# A nanobody against a Ralstonia zinc-finger protein

The surface covered by this nanobody consisted mainly of a long helix, carrying both hydrophobic and charged side chains, and the exposed edge of a nearby strand. It belongs to a transcription factor zinc-finger domain-containing protein from Ralstonia syzygii subsp. celebesensis, and the sequence used may be one domain of that protein.

Target: MDLGLDDQSIELACPKCAHKFNETIGRLKNNPDITCGGCGATIHISADELRKTLEEVERSLEELRRQLRNFSL

Starting nanobody: QVQLQESGGGLVQAGGSLRLSCAASGTISSIGVTGWYRQAPGKERELVASIVSVIILEYADSVKGRFTISRDNAKNTVYLQMNSLKPEDTAVYYCAVRLRSSPPSDRDYAYWGQGTQVTVSS

The two are predicted to dock like this:
Amino acid sequence: MDLGLDDQSIELACPKCAHKFNETIGRLKNNPDITCGGCGATIHISADELRKTLEEVERSLEELRRQLRNFSL
Amino acid sequence: QVQLQESGGGLVQAGGSLRLSCAASGTISSIGVTGWYRQAPGKERELVASIVSVIILEYADSVKGRFTISRDNAKNTVYLQMNSLKPEDTAVYYCAVRLRSSPPSDRDYAYWGQGTQVTVSS
């Protein structure tokens, strides 16, 4: 199911140096190798783990959005 | 089944830094979300930060810019880097996990660590 979240910007933390940076979900789906701007390390996630991770992120972001819609009047 | 062990707490002066660690073992492939929570005496437990793999989901407004959640997938360990600490950050800090599975709910954090004390003196 496509939740329409590909344009959603998400924040990553480098596992080596904890530098924070942003990517869109769509960009991560198309380019799983990310270079940390702080330390130059390459963040590698296997294709299967990236798919599972992005599915969980999309579900979690959609649940948050649903909660905000219901609370915000 | 997942087991969580926190470490890295302690006493620190205001303005200082600490790094908390949450090491996971057991059926770690079942972990979806890992979160750090804190509870100060007389206060409700609150979410501090949450992460899926290397992707940050959320920070409490009170810690944005000062705290960073991160994960080392090779070690199955989630960290909370706490900088510019304030006395109001004093609390027991817990790590917790939500499993990958059917649609999430607001009550599906399935496993919790024992907690680690952070005390920030002025």

All structures were computed, and every verdict on binding was a prediction from a modeled interface, not a measurement. Residues are numbered sequentially along each chain, without an antibody numbering scheme.

At the start, the binder's CDR2 loop paired its backbone with the target strand at Glu11 and Ala13 and rested against the helix around Thr53 and Val57. CDR3 met the helix at Glu56, Arg59 and Ser60. Each design was made from, and compared with, the best one so far, called the parent. Mutations always refer to the binder.

## 1. Arg98Lys

Arg98, in CDR3, formed a salt bridge with target Glu56 and a hydrogen bond to target Ser60. Arg98Lys was predicted to enhance affinity and became the parent.

The lysine kept the positive charge but held no lasting contact, while binder Asn73, in the framework, gained a hydrogen bond to the backbone of target His44. The local contacts did not explain the improvement, though the binder may have settled slightly differently.

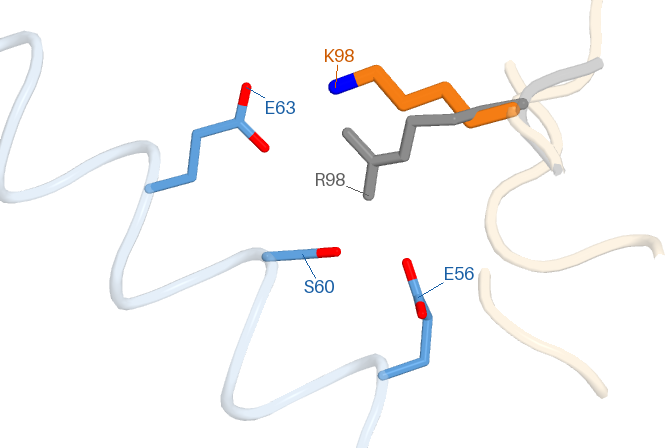
Arg98Lys beside Glu56, Ser60 and Glu63, with the old side chain gray, the new one orange and target residues blue. These views use one predicted model apiece and draw its polar contacts as dashes; a bond that most other predictions lack is treated as absent in the text.

## 2. Ser53Lys

Ser53, in CDR2, hydrogen-bonded to target Glu49 and lay against Thr53 on the helix. With Ser53Lys, the modeled binder fell far short of the parent, which was kept.

No reliable binding arrangement emerged. A lysine near a glutamate looks attractive on charge alone, but its long side chain may not have fitted where serine did.

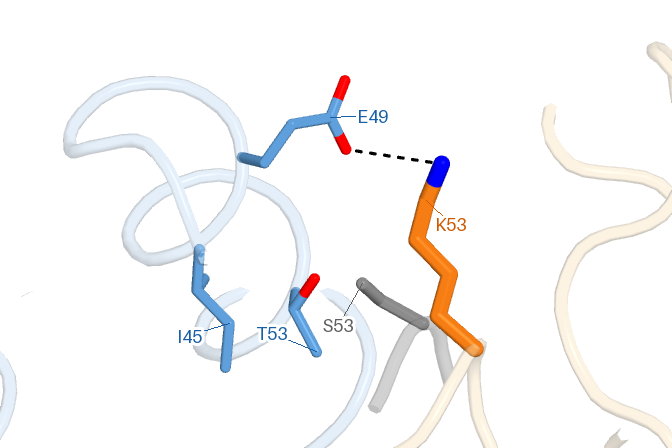
Ser53Lys with target Ile45, Glu49 and Thr53.

## 3. Ile55Leu

CDR2's Ile55 touched target Ile10 and Thr53, bridging strand and helix. For Ile55Leu, predicted binding was greatly weakened, and the mutation was dropped.

The variant could not be placed on the target with confidence. Leucine matches isoleucine in size but branches one carbon farther from the backbone, so this site probably depended on shape as well as hydrophobicity.

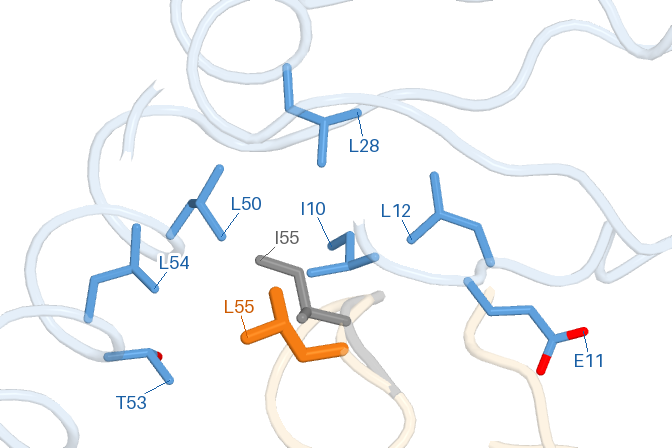
Ile55Leu among target residues including Ile10, Leu12, Leu50 and Thr53.

## 4. Ile56Trp

The next CDR2 residue, Ile56, made a backbone-to-backbone hydrogen bond with target Glu11 and nestled against Glu11 and Leu12. Ile56Trp was predicted to lower affinity sharply and was discarded.

Its position on the target was uncertain. Residues branched at the beta carbon, like isoleucine, favor an extended backbone, and the bulky indole may have disturbed the strand pairing.

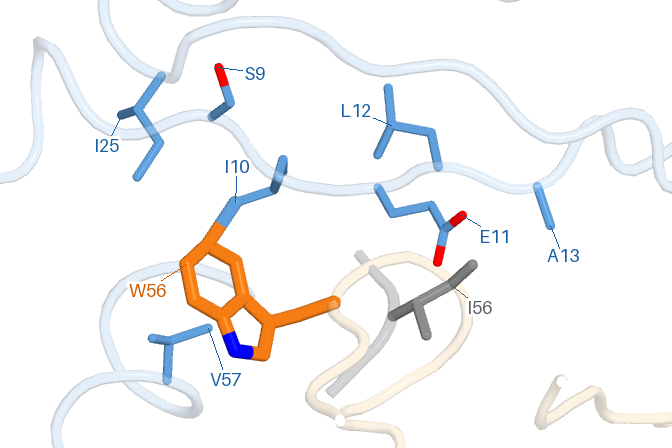
Ile56Trp near target residues including Ile10, Glu11, Leu12 and Ala13.

## 5. Ile56Phe

Ile56, still paired with target Glu11 and touching Leu12, was next replaced by a smaller aromatic residue. The Ile56Phe binder badly underperformed the parent in the prediction and was set aside.

Again there was no dependable model of the complex. The two results together suggested that this strand edge accommodated rings poorly.

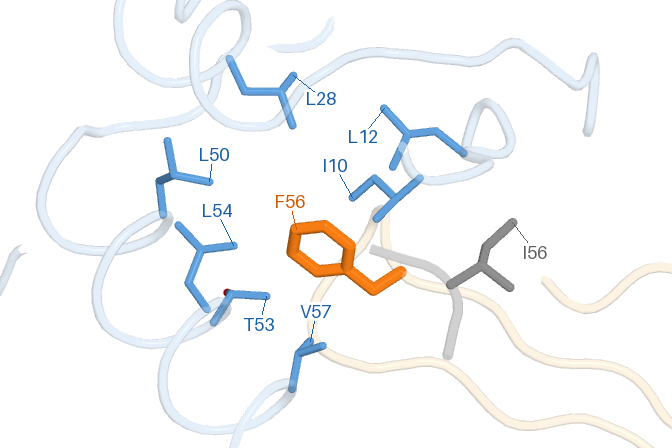
Ile56Phe with target residues including Ile10, Leu12, Leu54 and Val57.

## 6. Asp106Ser

Asp106, in CDR3, had no persistent contact with the target. Computed binding for Asp106Ser was weaker than for the parent, so aspartate stayed.

The variant found no well-defined placement, and no lost contact accounted for that. The aspartate may have shaped the loop or offered a longer-range attraction to target Arg66.

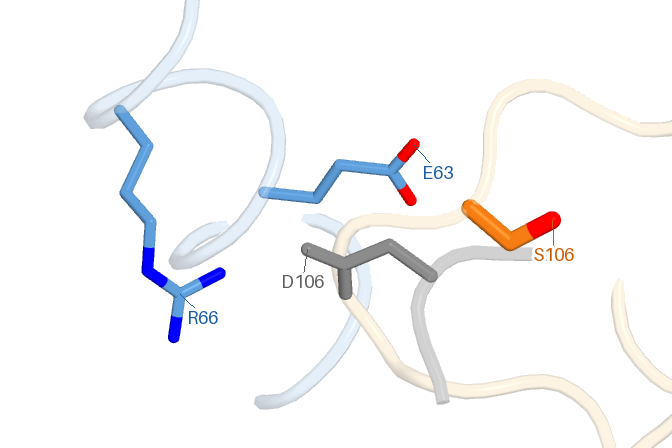
Asp106Ser with target Glu63 and Arg66.

## 7. Ser53Asn

Binder Ser53 still had its hydrogen bond to target Glu49 and its contact with Thr53. Ser53Asn was predicted to raise affinity and became the parent.

Asparagine gave up the Glu49 bond, kept Thr53 and reached target Ile45. Elsewhere, binder Arg19 lost a hydrogen bond to the backbone of target Lys16. A modestly larger, neutral side chain seemed to fill space that could not take a long, charged lysine.

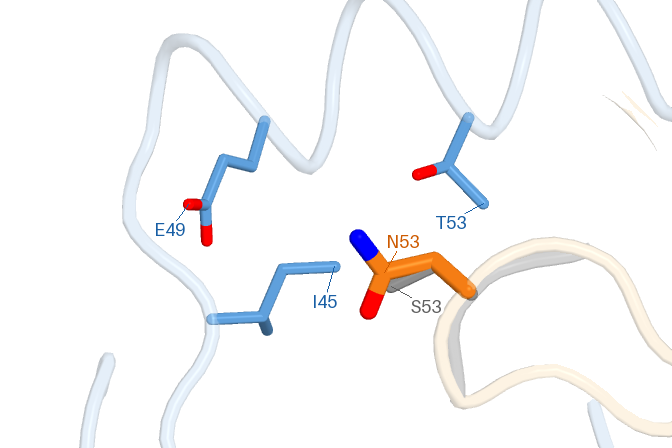
Ser53Asn with target Ile45, Glu49 and Thr53.

## 8. Val52Tyr

Val52, in CDR2, sat against Thr53, Glu56 and Val57 of the target helix. The Val52Tyr binder was predicted to perform far below the parent and was not kept.

Tyrosine touched target Glu49 and Lys52 instead, about a helical turn away. Binder Leu57, Ser70 and Asn73 lost their respective contacts with target Ser60, Pro15 and His44. The ring was probably too large for valine's place and displaced the binder.

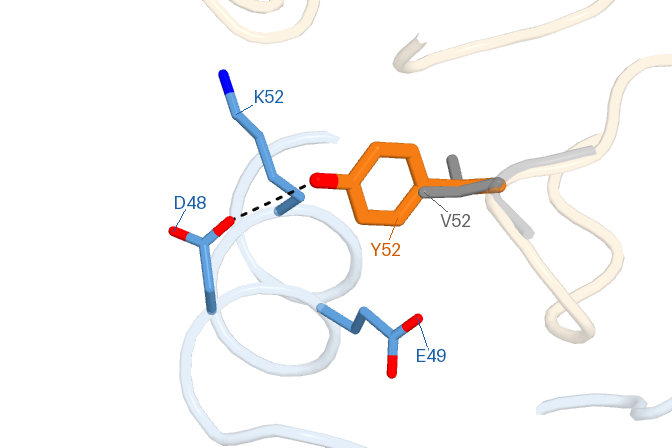
Val52Tyr with target Asp48, Glu49 and Lys52, the old binder laid onto the new pose.

## 9. Leu57Val

CDR2's Leu57 leaned on target Ser60. With Leu57Val, modeled binding was much weaker, and the parent stood.

No convincing complex was obtained. Valine is shorter than leucine and may have been unable to reach the helix.

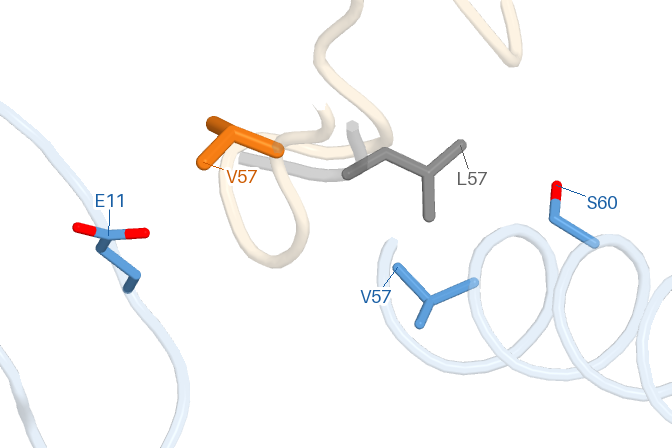
Leu57Val with target Glu11, Val57 and Ser60, the variant laid onto the parent's pose.

## 10. Glu58Gly

Glu58, in CDR2, made no regular contact with the target. Glu58Gly came out as affinity-enhancing in the prediction and was carried forward.

Glycine only grazed the target's C-terminal tail, Phe71, Ser72 and Leu73, but binder Leu47 and Ser50 now both met Phe71. Binder Leu57 also moved from target Ser60 to the hydrophobic Val57. Removing the side chain probably made room for the tail to lie against the nanobody.

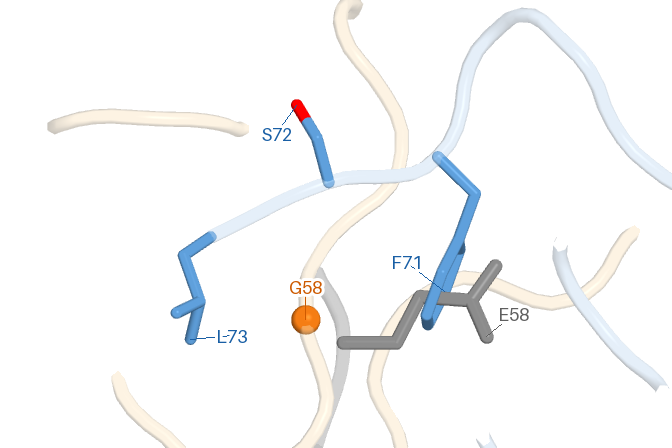
Glu58Gly with target Phe71, Ser72 and Leu73.

## 11. Tyr59Trp

In the new parent, Tyr59 of CDR2 shared a backbone hydrogen bond with target Ser72. The modeled Tyr59Trp binder trailed the parent by a wide margin and was dropped.

Tryptophan lacked that bond and only brushed target Glu11 and Lys20. Binder Val54 gained contacts with target Ala13 and Pro15, and Ile56 with Lys20, but binder Ser50 lost target Phe71, Asn53 lost Ile45, and Arg19 lost its bond to Pro15. The larger ring apparently favored the strand side at the expense of the tail, showing how a side chain can disrupt a backbone bond.

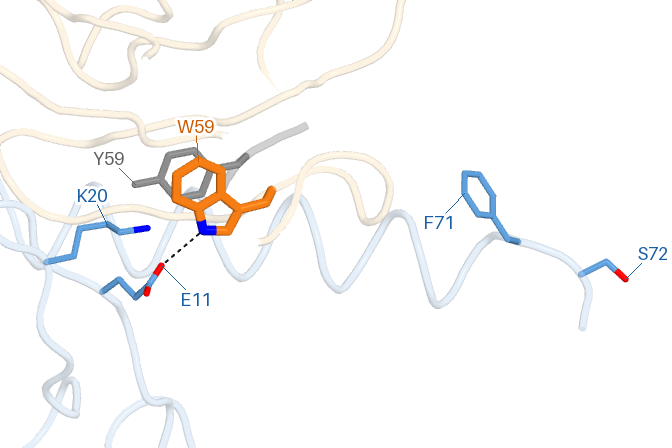
Tyr59Trp with target Glu11, Lys20, Phe71 and Ser72.

## 12. Gly58Trp

Binder Gly58 lay in light contact with target Phe71, Ser72 and Leu73. Predicted binding was weakened by Gly58Trp, and glycine was retained.

Tryptophan found no stable partner. Binder Leu47 and Ser50 lost target Phe71, and Leu57 lost Leu64, although the backbone of binder Phe67 gained a hydrogen bond to target Lys20. The indole likely occupied space the tail needed.

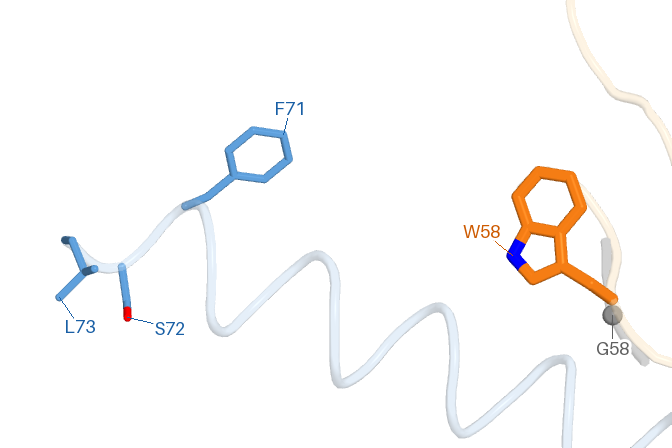
Gly58Trp with target Phe71, Ser72 and Leu73.

## 13. Gly58Phe

The same glycine, skimming the target's last three residues, was changed to phenylalanine. Gly58Phe was predicted to be strongly affinity-lowering and was discarded.

The binder shifted, and the ring made no sustained contact. Both Phe71 contacts disappeared, as did the bond between binder Tyr59 and target Ser72. Glutamate, tryptophan and phenylalanine had all fared worse than glycine, consistent with a need for empty space, though size alone did not explain why phenylalanine cost more than tryptophan.

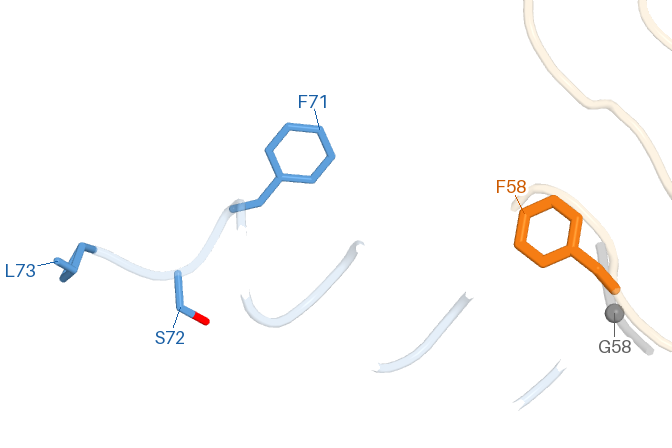
Gly58Phe with target Phe71, Ser72 and Leu73.

## 14. Val52Leu + Lys98Arg

Binder Val52 touched target Thr53, Glu56 and Val57, and Lys98 by now formed a salt bridge with target Glu63. With Val52Leu + Lys98Arg, the binder was predicted to underperform the parent severely, and neither mutation was kept.

Leucine held Thr53 and Glu56 but lost Val57, and arginine had no firm partner. Binder Asp61 and Lys64 gained target Ser72, while binder Val33, Asn53 and Ile55 lost target Glu56, Ile45 and Val57, respectively. Crowding at the helix and the missing salt bridge were both plausible causes, and their effects could not be separated.

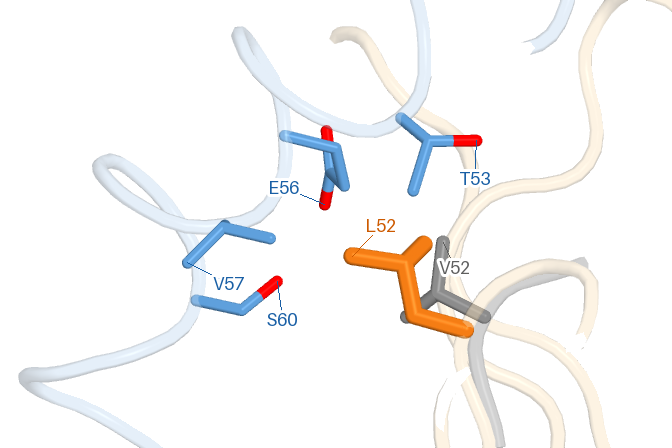
Val52Leu with target Thr53, Glu56, Val57 and Ser60.

## 15. Ile56Val + Ser101Glu

Binder Ile56 paired with target Glu11 and touched Glu11, Leu12 and Leu73, while the backbone of Ser101, in CDR3, hydrogen-bonded to target Arg59. Computed binding improved with Ile56Val + Ser101Glu, and this design became the parent.

Valine, also beta-branched, preserved the strand contacts and lost only Leu73. Glutamate made no lasting contact itself, but two salt bridges appeared nearby, from binder Asp106 to target Arg66 and from binder Arg107 to target Glu56. The backbone of binder Phe67 also bonded to target Lys20. CDR3 may have settled better along the helix, but neither mutation could be credited alone.

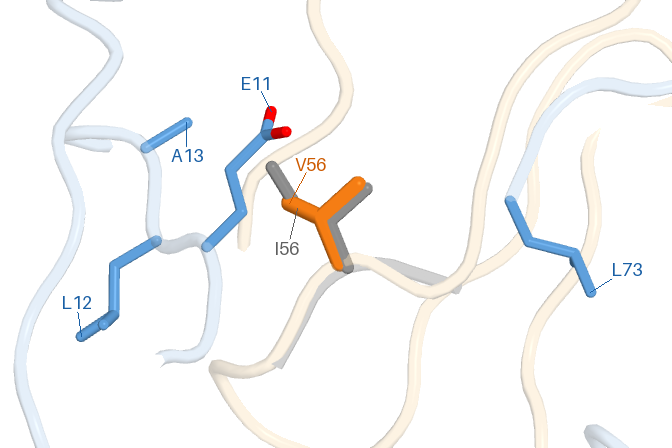
Ile56Val with target Glu11, Leu12, Ala13 and Leu73.

## 16. Pro103Ser

The backbone of Pro103, in CDR3, accepted a hydrogen bond from target Arg59. Pro103Ser was predicted to preserve affinity at about the same level, so the parent remained.

Serine only just reached Arg59, and binder Ser102 lost its own backbone bond to that residue. These bonds seemed dispensable, perhaps because other CDR3 contacts held the loop.

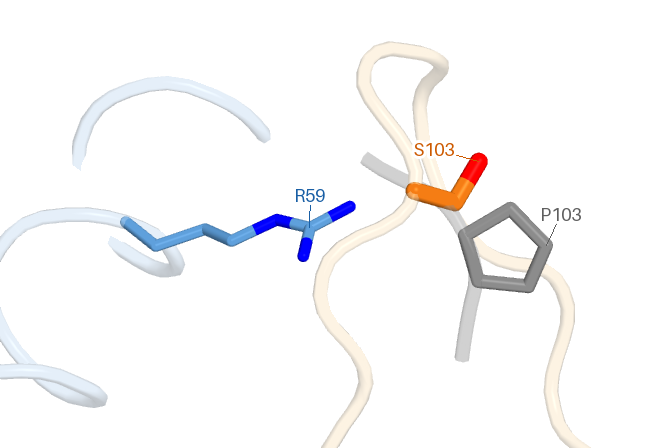
Pro103Ser with target Arg59.

## 17. Ser30Asn

Ser30, in CDR1, had no consistent contact with the target. The modeled Ser30Asn binder performed much like the parent and did not replace it.

Asparagine made no steady contact either, as might be expected for a polar exchange outside the interface.

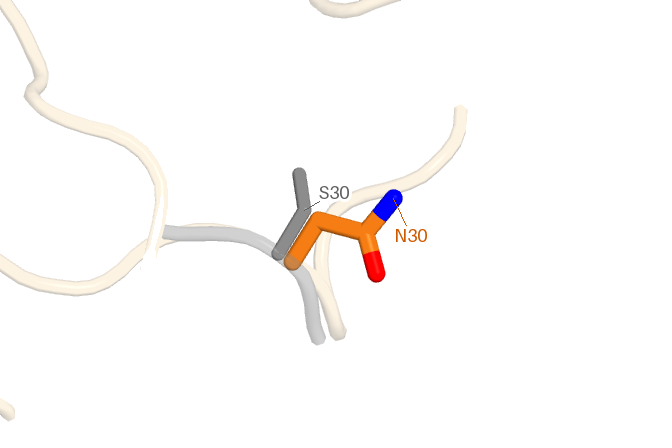
Ser30Asn, with no target residue close enough to be drawn.

## 18. Val52Tyr

Binder Val52 still rested on target Thr53, Glu56 and Val57 when tyrosine was tried in this later parent. With Val52Tyr, predicted binding was greatly weakened, and valine stayed.

This time tyrosine kept Thr53 and Glu56 but missed Val57. Binder Val33, Arg100 and Asp106 lost their respective contacts with target Glu56, Arg59 and Arg66. Every larger residue tried here had lost Val57, suggesting that extra bulk kept the binder from seating closely on the helix.

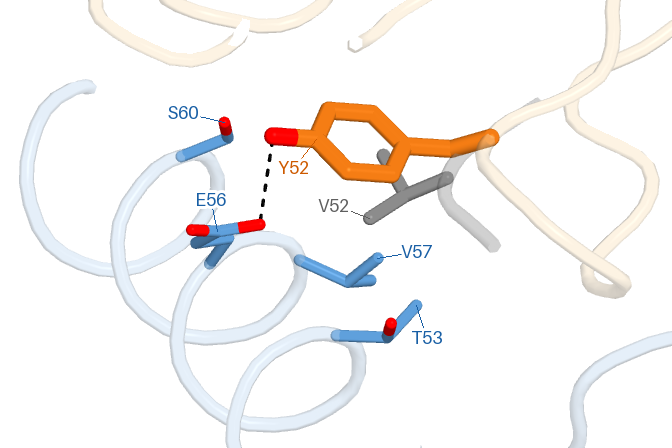
Val52Tyr with target Thr53, Glu56, Val57 and Ser60.

## The best design

Design 15 was the best overall, carrying Ser53Asn + Ile56Val + Glu58Gly + Arg98Lys + Ser101Glu. It was predicted to bind far better than the starting nanobody, with a confidently modeled interface.

Final nanobody: QVQLQESGGGLVQAGGSLRLSCAASGTISSIGVTGWYRQAPGKERELVASIVNVIVLGYADSVKGRFTISRDNAKNTVYLQMNSLKPEDTAVYYCAVKLRESPPSDRDYAYWGQGTQVTVSS

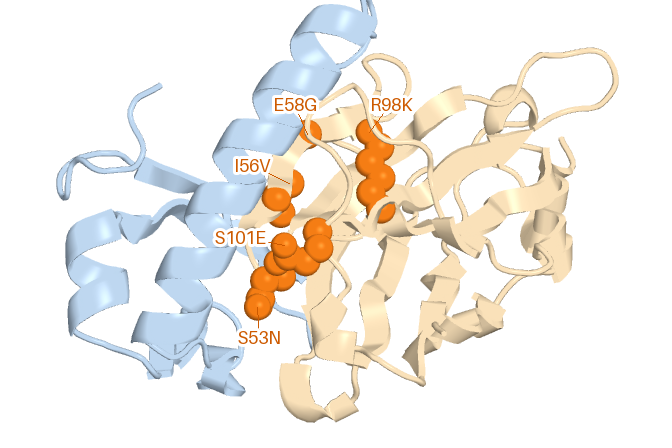
The final complex, with the target pale blue, the binder pale orange and side chains that differ from the start as orange spheres.

## What this target wants from a binder

The predictions favored a closely fitted CDR2 between the target's strand and helix. That meant compact Val52 against target Thr53, Glu56 and Val57, neutral Asn53 beside Ile45, and Ile55 bridging Ile10 and the helix. Binder position 56 suited a beta-branched residue paired with target Glu11, and position 57 needed leucine's reach toward target Val57, Leu61 and Leu64.

At the target's tail, the models favored glycine at binder position 58, apparently leaving room for target Phe71 to meet binder Leu47, and tyrosine at 59, whose backbone paired with Ser72. Along the helix, the best model matched charges, with binder Lys98 at target Glu63, Asp106 at Arg66, and Arg107 at Glu56 and Glu63. Framework contacts around target Pro15, Ala18 and Lys20 extended the interface, though they were never tested by mutation.

The predictions argued against aromatic rings at binder positions 52, 56 and 58, tryptophan at 59, lysine at 53 and serine at 106. Even the conservative Ile55Leu and Leu57Val were strongly disfavored, whereas positions 30 and 103 tolerated the changes tried. Overall, the models rewarded fit and clearance over added hydrophobic bulk.